# A minibinder against a CheW-like domain

The starting design was a helical minibinder of 68 residues, modeled with its second and third helices lying against a CheW-like domain-containing protein from Pseudomonadota. Every structure here was computed, and every statement about binding is a prediction from the modeled interface, not a measurement.

Target sequence: MAERETLRAFQARLAERLQAAQSRPVAAQWLAVHAGGRACLLPLPQAGEIFPWTAPQPVPHVRPWFLGVANLRGRLCGVIRLAHWLADSPLPATEPVAEDAPAHLVALGDALGVNAALRVDRLLGLRGAGSFLRVQQADAVRPPWLGPCLEDAQGQAWQVLDLQALATESAFLQIAA

Starting binder: GISEEEFKKKVMEVFEKNPDASQKEGFHILMELVAGEYNLKGLIKYSEIFLEMKKEFKEYLKEQKKKQ

Folding the sequences together gives this model.
């Protein structure tokens, strides 16, 4: 019957997706950062080199979250204040957090095709899939660069940022104000 | 927008009139020429052109001072 074939096909596709997720070795998958009082996860394959904060050269008539241009190890990159970018997003507002560590720049990976670096307020190290207990489901339509929200063992929510989607996001690329 | 050739001409005009404008002020002035018409990729392109021309112009000035 068609209903049984449909169910069998569905179960086969589900099993395939679960097997792919479970069969891969668990390693560090995320770079954990704070930005604007928010815990964020940057996919490690999408992140490039990390630099200490360097004040960029200002550029006129740009969005407030665009800080300017910096030379990062011989490569010219646009510098984005991630906290400001996230404050303009659909994410819930966060309480300000005093930062007691110097900021850093996280470059987008070269394969993403955009010379950009994110200023993050604090680096929190690497995280693997075993650091998170569950995926929280989005309850509204969100831009594609907002990935899943992952919950750790302490109940803290971590917002994944899809840097490939960010690198192609028209609002991110349109820095002119 | 301004073409790459037009941008290079403007950069040389600024350098010739104001040799010290190869500094931060010159960058700002020249980015005004492309403001509102660029995205991130365009900004990087014109910034690279400016920095290369600045380097070449500084070397030119050093050579002219040696001849004096």
């Amino acid at each position: 019957m068609a209903e049984r074939e449909t169910l069998r096909a569905f179960q086969a596709r589900l099993a395939e997706r679960l097997q792919a997720a479970q069969s891969r070795p668990v390693a560090a998958q995320w770079l954990a950062v704070h930005a604007g009082g928010r815990a964020c996860l940057l996919p490690l394959p999408q992140a490039g080199e990390i630099f200490p904060w360097t004040a960029p050269q200002p550029v006129p008539h740009v969005r407030p979250w665009f800080l300017g241009v910096a030379n990062l190890r011989g490569r010219l990159c646009g510098v984005i204040r991630l906290a400001h970018w996230l404050a303009d997003s659909p994410l819930p507002a966060t309480e300000p957090v005093a930062e007691d560590a110097p900021a850093h720049l996280v470059a987008l990976g070269d394969a993403l095709g955009v010379n950009a670096a994110l200023r993050v307020d604090r680096l929190l190290g690497l995280r693997g899939a075993g650091s998170f207990l569950r995926v929280q489901q989005a309850d509204a339509v969100r831009p594609p660069w907002l990935g899943p929200c992952l919950e750790d063992a302490q109940g803290q929510a971590w917002q994944v940022l899809d840097l490939q989607a960010l690198a192609t996001e028209s609002a991110f690329l349109q820095i002119a104000a | 927008g301004i073409s790459e050739e037009e941008f290079k001409k403007k950069v040389m005009e600024v350098f010739e009139k104001n040799p010290d404008a190869s500094q931060k002020e010159g960058f700002h002035i020249l980015m005004e020429l492309v403001a509102g018409e660029y995205n991130l990729k365009g900004l990087i392109k014109y910034s690279e052109i400016f920095l290369e021309m600045k380097k070449e112009f500084k070397e030119y000035l050093k050579e002219q001072k040696k001849k004096q």

Helix 2 of the binder followed a target loop, with Phe27 against the target's Gln57, and His28, Met31 and Glu32 gathered around its Pro60. In the binder's connecting loop, Ala35 met target His61.

Helix 3 covered a largely hydrophobic surface. Binder Leu40 sat among target Phe66, Val114, Leu173 and Ile175 and made a backbone-to-backbone hydrogen bond with Leu173. One turn along, binder Leu43 lay against target Val59, Phe66, Val69 and Ile175. Binder Ile44 reached target Leu76, Cys77 and Asn115, and binder Glu48 and Leu51 also rested on Leu76.

Each variant was made from, and compared with, the best design up to that point, which I call the parent sequence.

## Helix 2 beside target Gln57

The K24F variant showed greatly reduced predicted binding to the target. Binder Lys24 had only grazed target Gln57, and the phenylalanine made fuller contact with it. Elsewhere, binder Asn39 picked up target Leu173, but binder Ala35 lost target His61 and binder Leu43 lost target Val69. My reading is that fitting a rigid aromatic ring beside this polar residue disturbed the seating farther along, so the local gain was a poor trade.

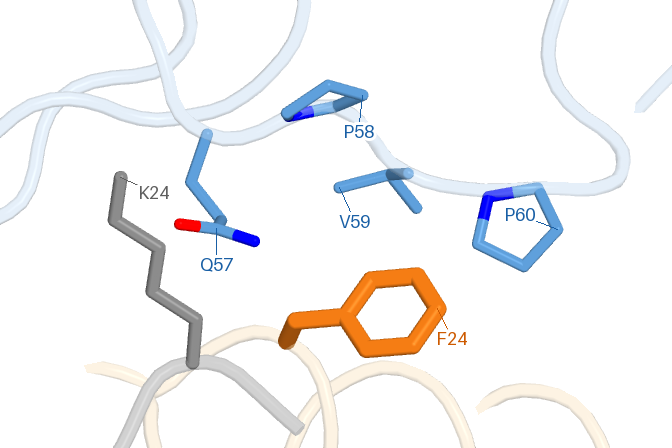
K24F near target Gln57, Pro58, Val59 and Pro60, with the old binder laid onto the new pose, the old side chain in gray, the new one in orange and target residues in blue. Here and below, any dashes link polar atoms that lie close in one sampled model; the text follows the consensus of the predictions, so the two can differ.

## Helix 3 on the hydrophobic surface

L43A left the binder, by prediction, about as tight as the parent sequence. The leucine had lain against target Val59, Phe66, Val69 and Ile175, whereas the alanine only brushed Val59 and Ile175. Binder Tyr38 came into contact with target Val59, which may have made up for some of the missing side chain. With no clear advantage to the swap, Leu43 stayed.

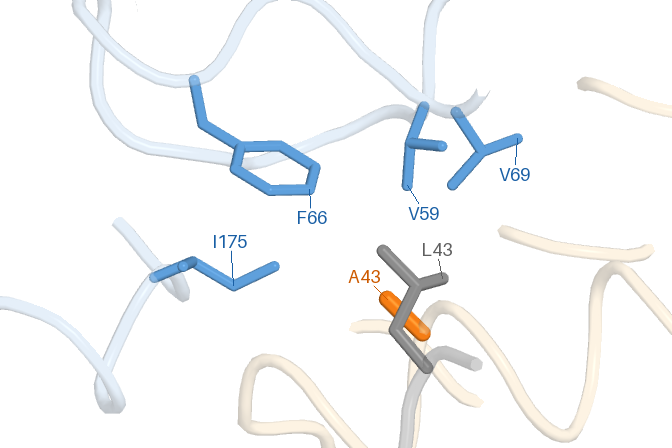
L43A with target Val59, Phe66, Val69 and Ile175.

For S47Q, the model expected binding to fall sharply. Binder Ser47 had made only glancing contact with target Leu76, and the glutamine variant could not be placed reliably, so there were no new contacts to read. Position 47 lies on the same helical face as binder Leu43, Ile44 and Leu51. Perhaps the small serine fitted a space that could not take a longer side chain ending in a polar amide.

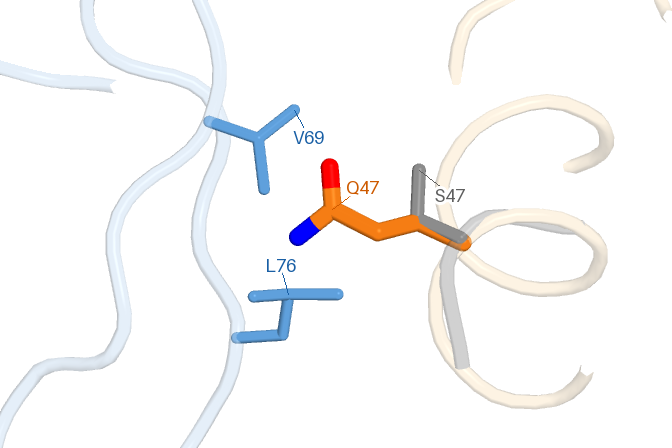
S47Q laid onto the earlier design's pose, beside target Val69 and Leu76.

On L43W, the computed call was much worse binding. The tryptophan kept the leucine's contacts with target Val59, Val69 and Ile175 but not the one with Phe66. Binder Glu32 also came away from target Pro60, and binder Ala35 from target His61. The indole was probably too bulky for the site and propped the binder away from that target loop, even though its hydrophobic character suited its neighbors.

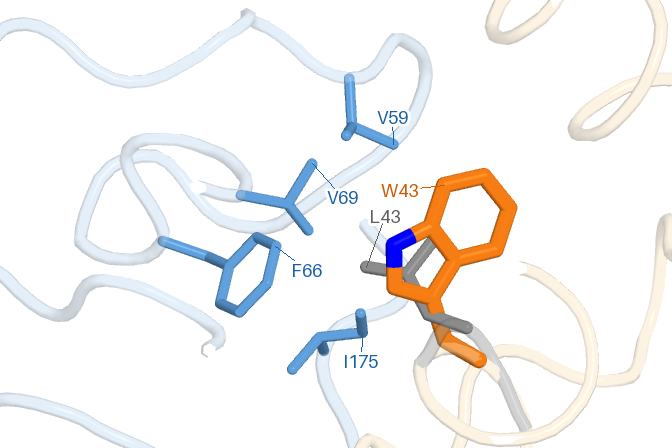
L43W among target Val59, Phe66, Val69 and Ile175.

Modeling suggested that, upon L43R, the binder lost much of its affinity for the target. No dependable pose emerged. The leucine's partners on the target had all been nonpolar, so an arginine would presumably have had to bury a long, charged side chain with nothing to pair with. Taken together, the swaps at binder position 43 suggested that the site tolerated a smaller side chain much more readily than added bulk or positive charge.

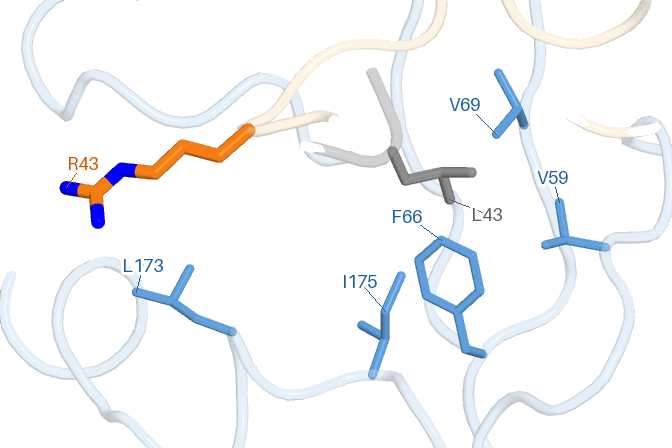
L43R laid onto the earlier design's pose, with target Val59, Phe66, Val69, Leu173 and Ile175.

The next change was L40A, and its predicted effect was a far looser hold on the target. Binder Leu40 had nestled among target Phe66, Val114, Leu173 and Ile175, and with alanine there the model found no convincing placement. A methyl group probably left too much of this pocket empty. The same truncation had been tolerated at position 43, so two leucines that looked similarly well packed seemed to matter quite unequally.

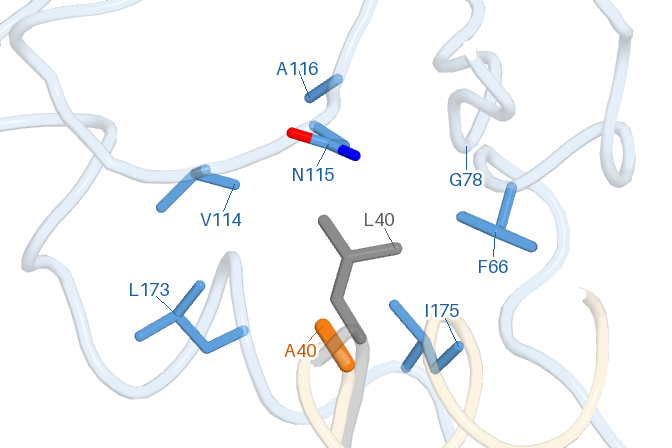
L40A laid onto the earlier design's pose, with target residues including Phe66, Val114, Leu173 and Ile175.

The L40T variant showed much weaker binding in the model. It too lacked a trustworthy pose. Threonine is larger than alanine, but it is shorter than leucine, branches close to the backbone and would bring a hydroxyl into a nonpolar pocket. Either replacement could in principle still have made the backbone hydrogen bond to target Leu173, so I infer that the leucine side chain was what held this end of the helix in place.

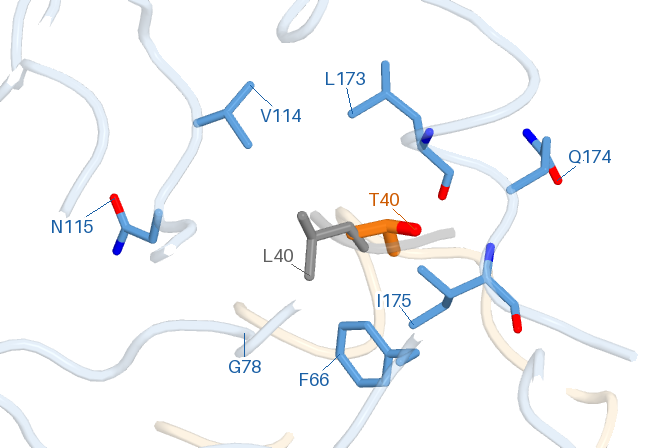
L40T laid onto the earlier design's pose, near target residues including Phe66, Val114, Leu173 and Ile175.

## Helix 2 at target Pro60

E32A likely made the binder tighter than the parent sequence, according to the model. Binder Glu32 had leaned on target Pro60, while the alanine had no consistent target contact in this variant. The contacts of the surrounding segment were rearranged. Binder Ile29 now met target Gln57 and Val59, and binder Leu33 met Val59, while binder Phe27, Met31 and Ala35 lost target Gln57, Pro60 and His61, respectively.

That exchange alone did not explain the improvement. Removing a carboxylate from beside a nonpolar proline ring may have helped, as may alanine's strong preference for helices. E32A was carried forward into the parent sequence.

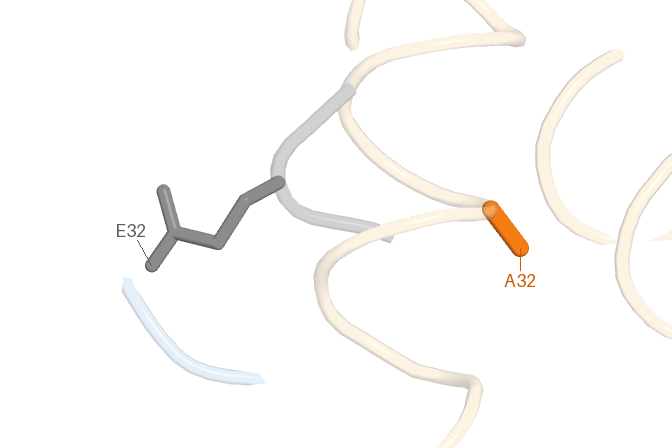
E32A with the old binder laid onto the new pose and no target residue close enough to be drawn.

## The loop between helices 2 and 3

For N39D, the model expected binding to rise. In the parent sequence, binder Asn39 had rested against target Leu173, whereas the aspartate only skimmed Leu173 and Ile175. The pose shifted, bringing binder Lys24 onto target Gln57 and binder Phe27 onto Gln57 and Val59, while binder Ile29 and Leu33 gave up their contacts there.

Since direct contact at position 39 became lighter, the benefit was probably indirect. This residue immediately precedes helix 3, and aspartate is well suited to capping the amino-terminal end of a helix. It may have steadied the turn that carries binder Leu40, although the contacts did not establish that. The parent sequence became E32A/N39D.

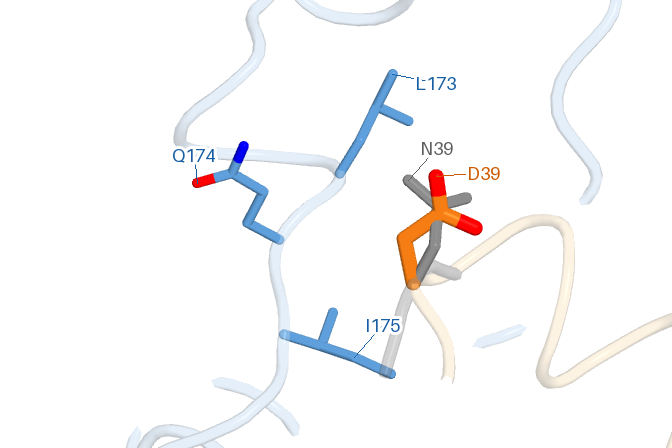
N39D beside target Leu173, Gln174 and Ile175.

On G36K, the prediction was worse binding. Binder Gly36 had been just within reach of target Ala176, and the lysine lay against target His61 instead. Binder Asp39 gained contact with target Leu173, and binder Ile44 with target Val69. However, the contacts that binder Met31, Ala35 and Tyr38 made in this parent sequence, with target Pro60, His61 and Ile175 respectively, were lost. Glycine allows backbone angles that other residues resist, so the lysine may have reshaped the loop, or it may simply have displaced Ala35. Gly36 was kept.

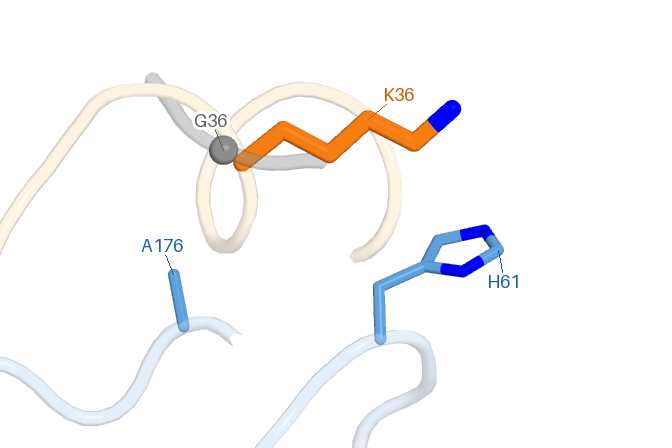
G36K with target His61 and Ala176.

## The Gln57 edge and helix 1

Modeling suggested that, upon K24S, the binder lost affinity for the target. Binder Lys24 by now lay properly against target Gln57, and the serine made no lasting contact. The pose moved, with binder Phe27 leaving target Gln57 and Val59 and binder His28 leaving target Pro60, while binder Leu33 settled against target Val59, Val62 and Ile175. Both a short polar residue and, on the earlier parent sequence, an aromatic one had done worse here. Lysine's flexible reach, or perhaps its charge, may have helped position helix 2.

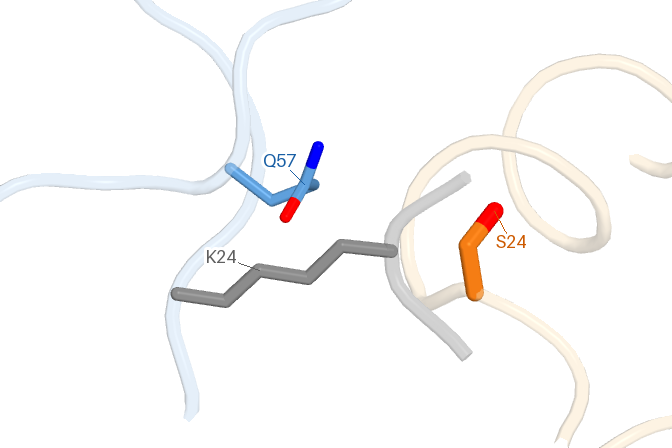
K24S beside target Gln57.

With the change V11A, the binder's predicted hold on the target was essentially the same. Position 11 lies in binder helix 1, and neither valine nor alanine engaged the target in any steady way. The smaller side chain apparently mattered little to the binding face, though that says little about the stability of the binder on its own. The swap was not adopted.

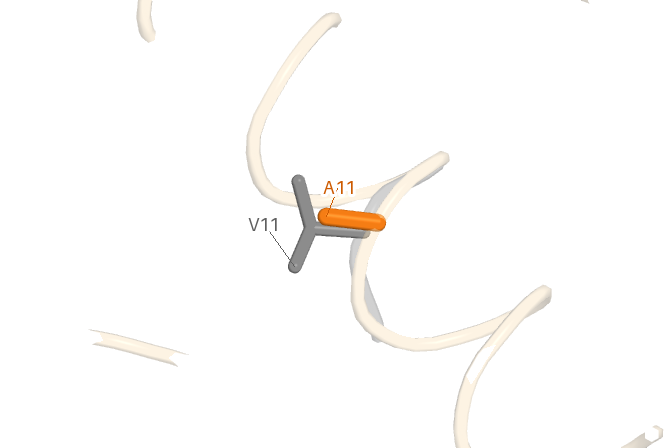
V11A, with no target residue near enough to be drawn.

## Helix 3 over target Leu76

The L51K variant showed severely reduced binding in the prediction. Binder Leu51 had covered target Leu76, and the lysine found no stable partner on the target. Binder Lys41 gained contact with target Leu173, but helix 2 lost ground: Lys24 left target Gln57, and His28 and Ala32, both against target Pro60 in this parent sequence, came off it. A charged residue was probably a poor substitute in a leucine-to-leucine contact that helped orient the whole binder.

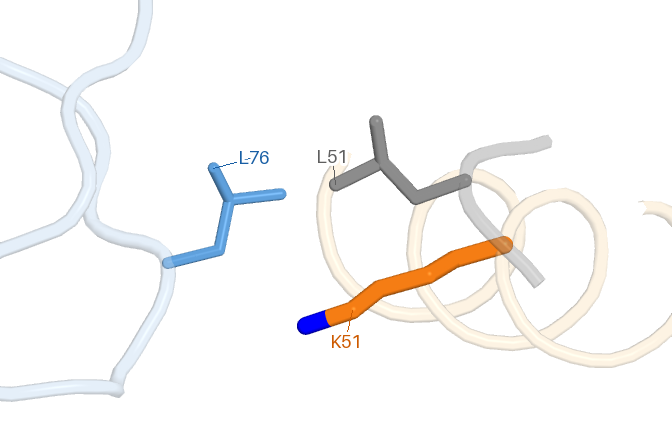
L51K beside target Leu76.

E48Q likely made the binder neither tighter nor looser than the parent sequence, as modeled. Glutamine rested on target Leu76 just as binder Glu48 had. The two side chains have nearly the same shape, so the contact plausibly depended on their shared methylene groups more than on the charge. Glu48 remained.

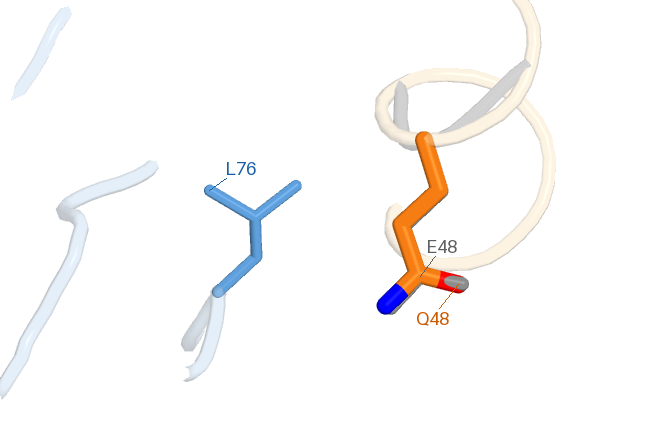
E48Q beside target Leu76.

## The entry to helix 3

For D39P, the model expected binding to drop steeply. Binder Asp39 had only lightly touched target Leu173 and Ile175, yet the proline variant could not be positioned with any confidence. Proline restricts the backbone and has no side-chain oxygen to cap a helix, which both asparagine and aspartate can supply. It may therefore have distorted the approach to binder Leu40 and its hydrogen bond with the target.

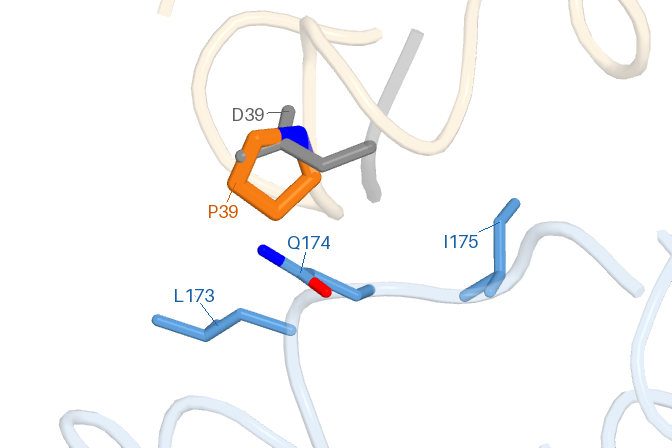
D39P laid onto the earlier design's pose, near target Leu173, Gln174 and Ile175.

## The interface as a whole

The best design overall was E32A/N39D. It was predicted to bind far better than the starting design, and its interface was modeled with confidence.

Final binder: GISEEEFKKKVMEVFEKNPDASQKEGFHILMALVAGEYDLKGLIKYSEIFLEMKKEFKEYLKEQKKKQ

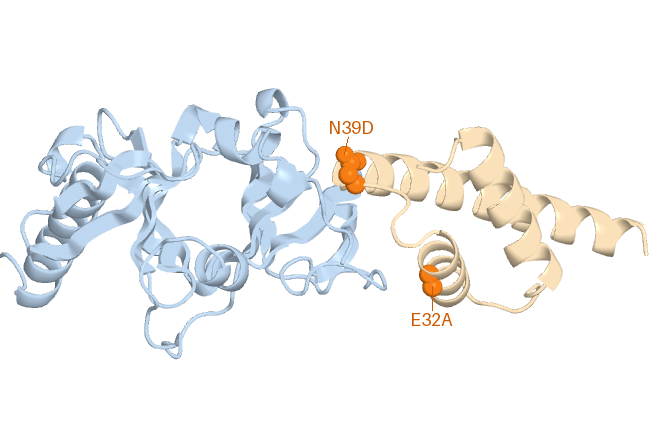
The whole final complex, with the target in pale blue, the binder in pale orange and the side chains changed by E32A/N39D as orange spheres.

The predictions favored a binder anchored by the hydrophobic face of helix 3. The clearest preferences were for Leu40, seated among target Phe66, Val114 and Leu173 with its backbone bonded to Leu173, and for Leu51 on target Leu76. Binder position 43 accepted a small or medium nonpolar residue, and position 48 took glutamate or glutamine. Binder Ile44 also lay in this interface, as did Phe27, His28 and Met31 along the target's Gln57 to Pro60 loop, but none of these was varied.

Around that core, the predictions favored a long, flexible lysine at binder position 24, alanine over glutamate at 32, glycine at 36, aspartate at 39 and the small serine at 47. They argued against shortening Leu40, putting tryptophan or arginine at 43, lengthening 47 to glutamine, placing lysine at 36 or 51, replacing Lys24 with phenylalanine or serine, and introducing proline just before helix 3. Both retained swaps lightened their own residue's contact when first made, so what the predictions rewarded seemed to be the seating of the whole binder more than added contact at any single position.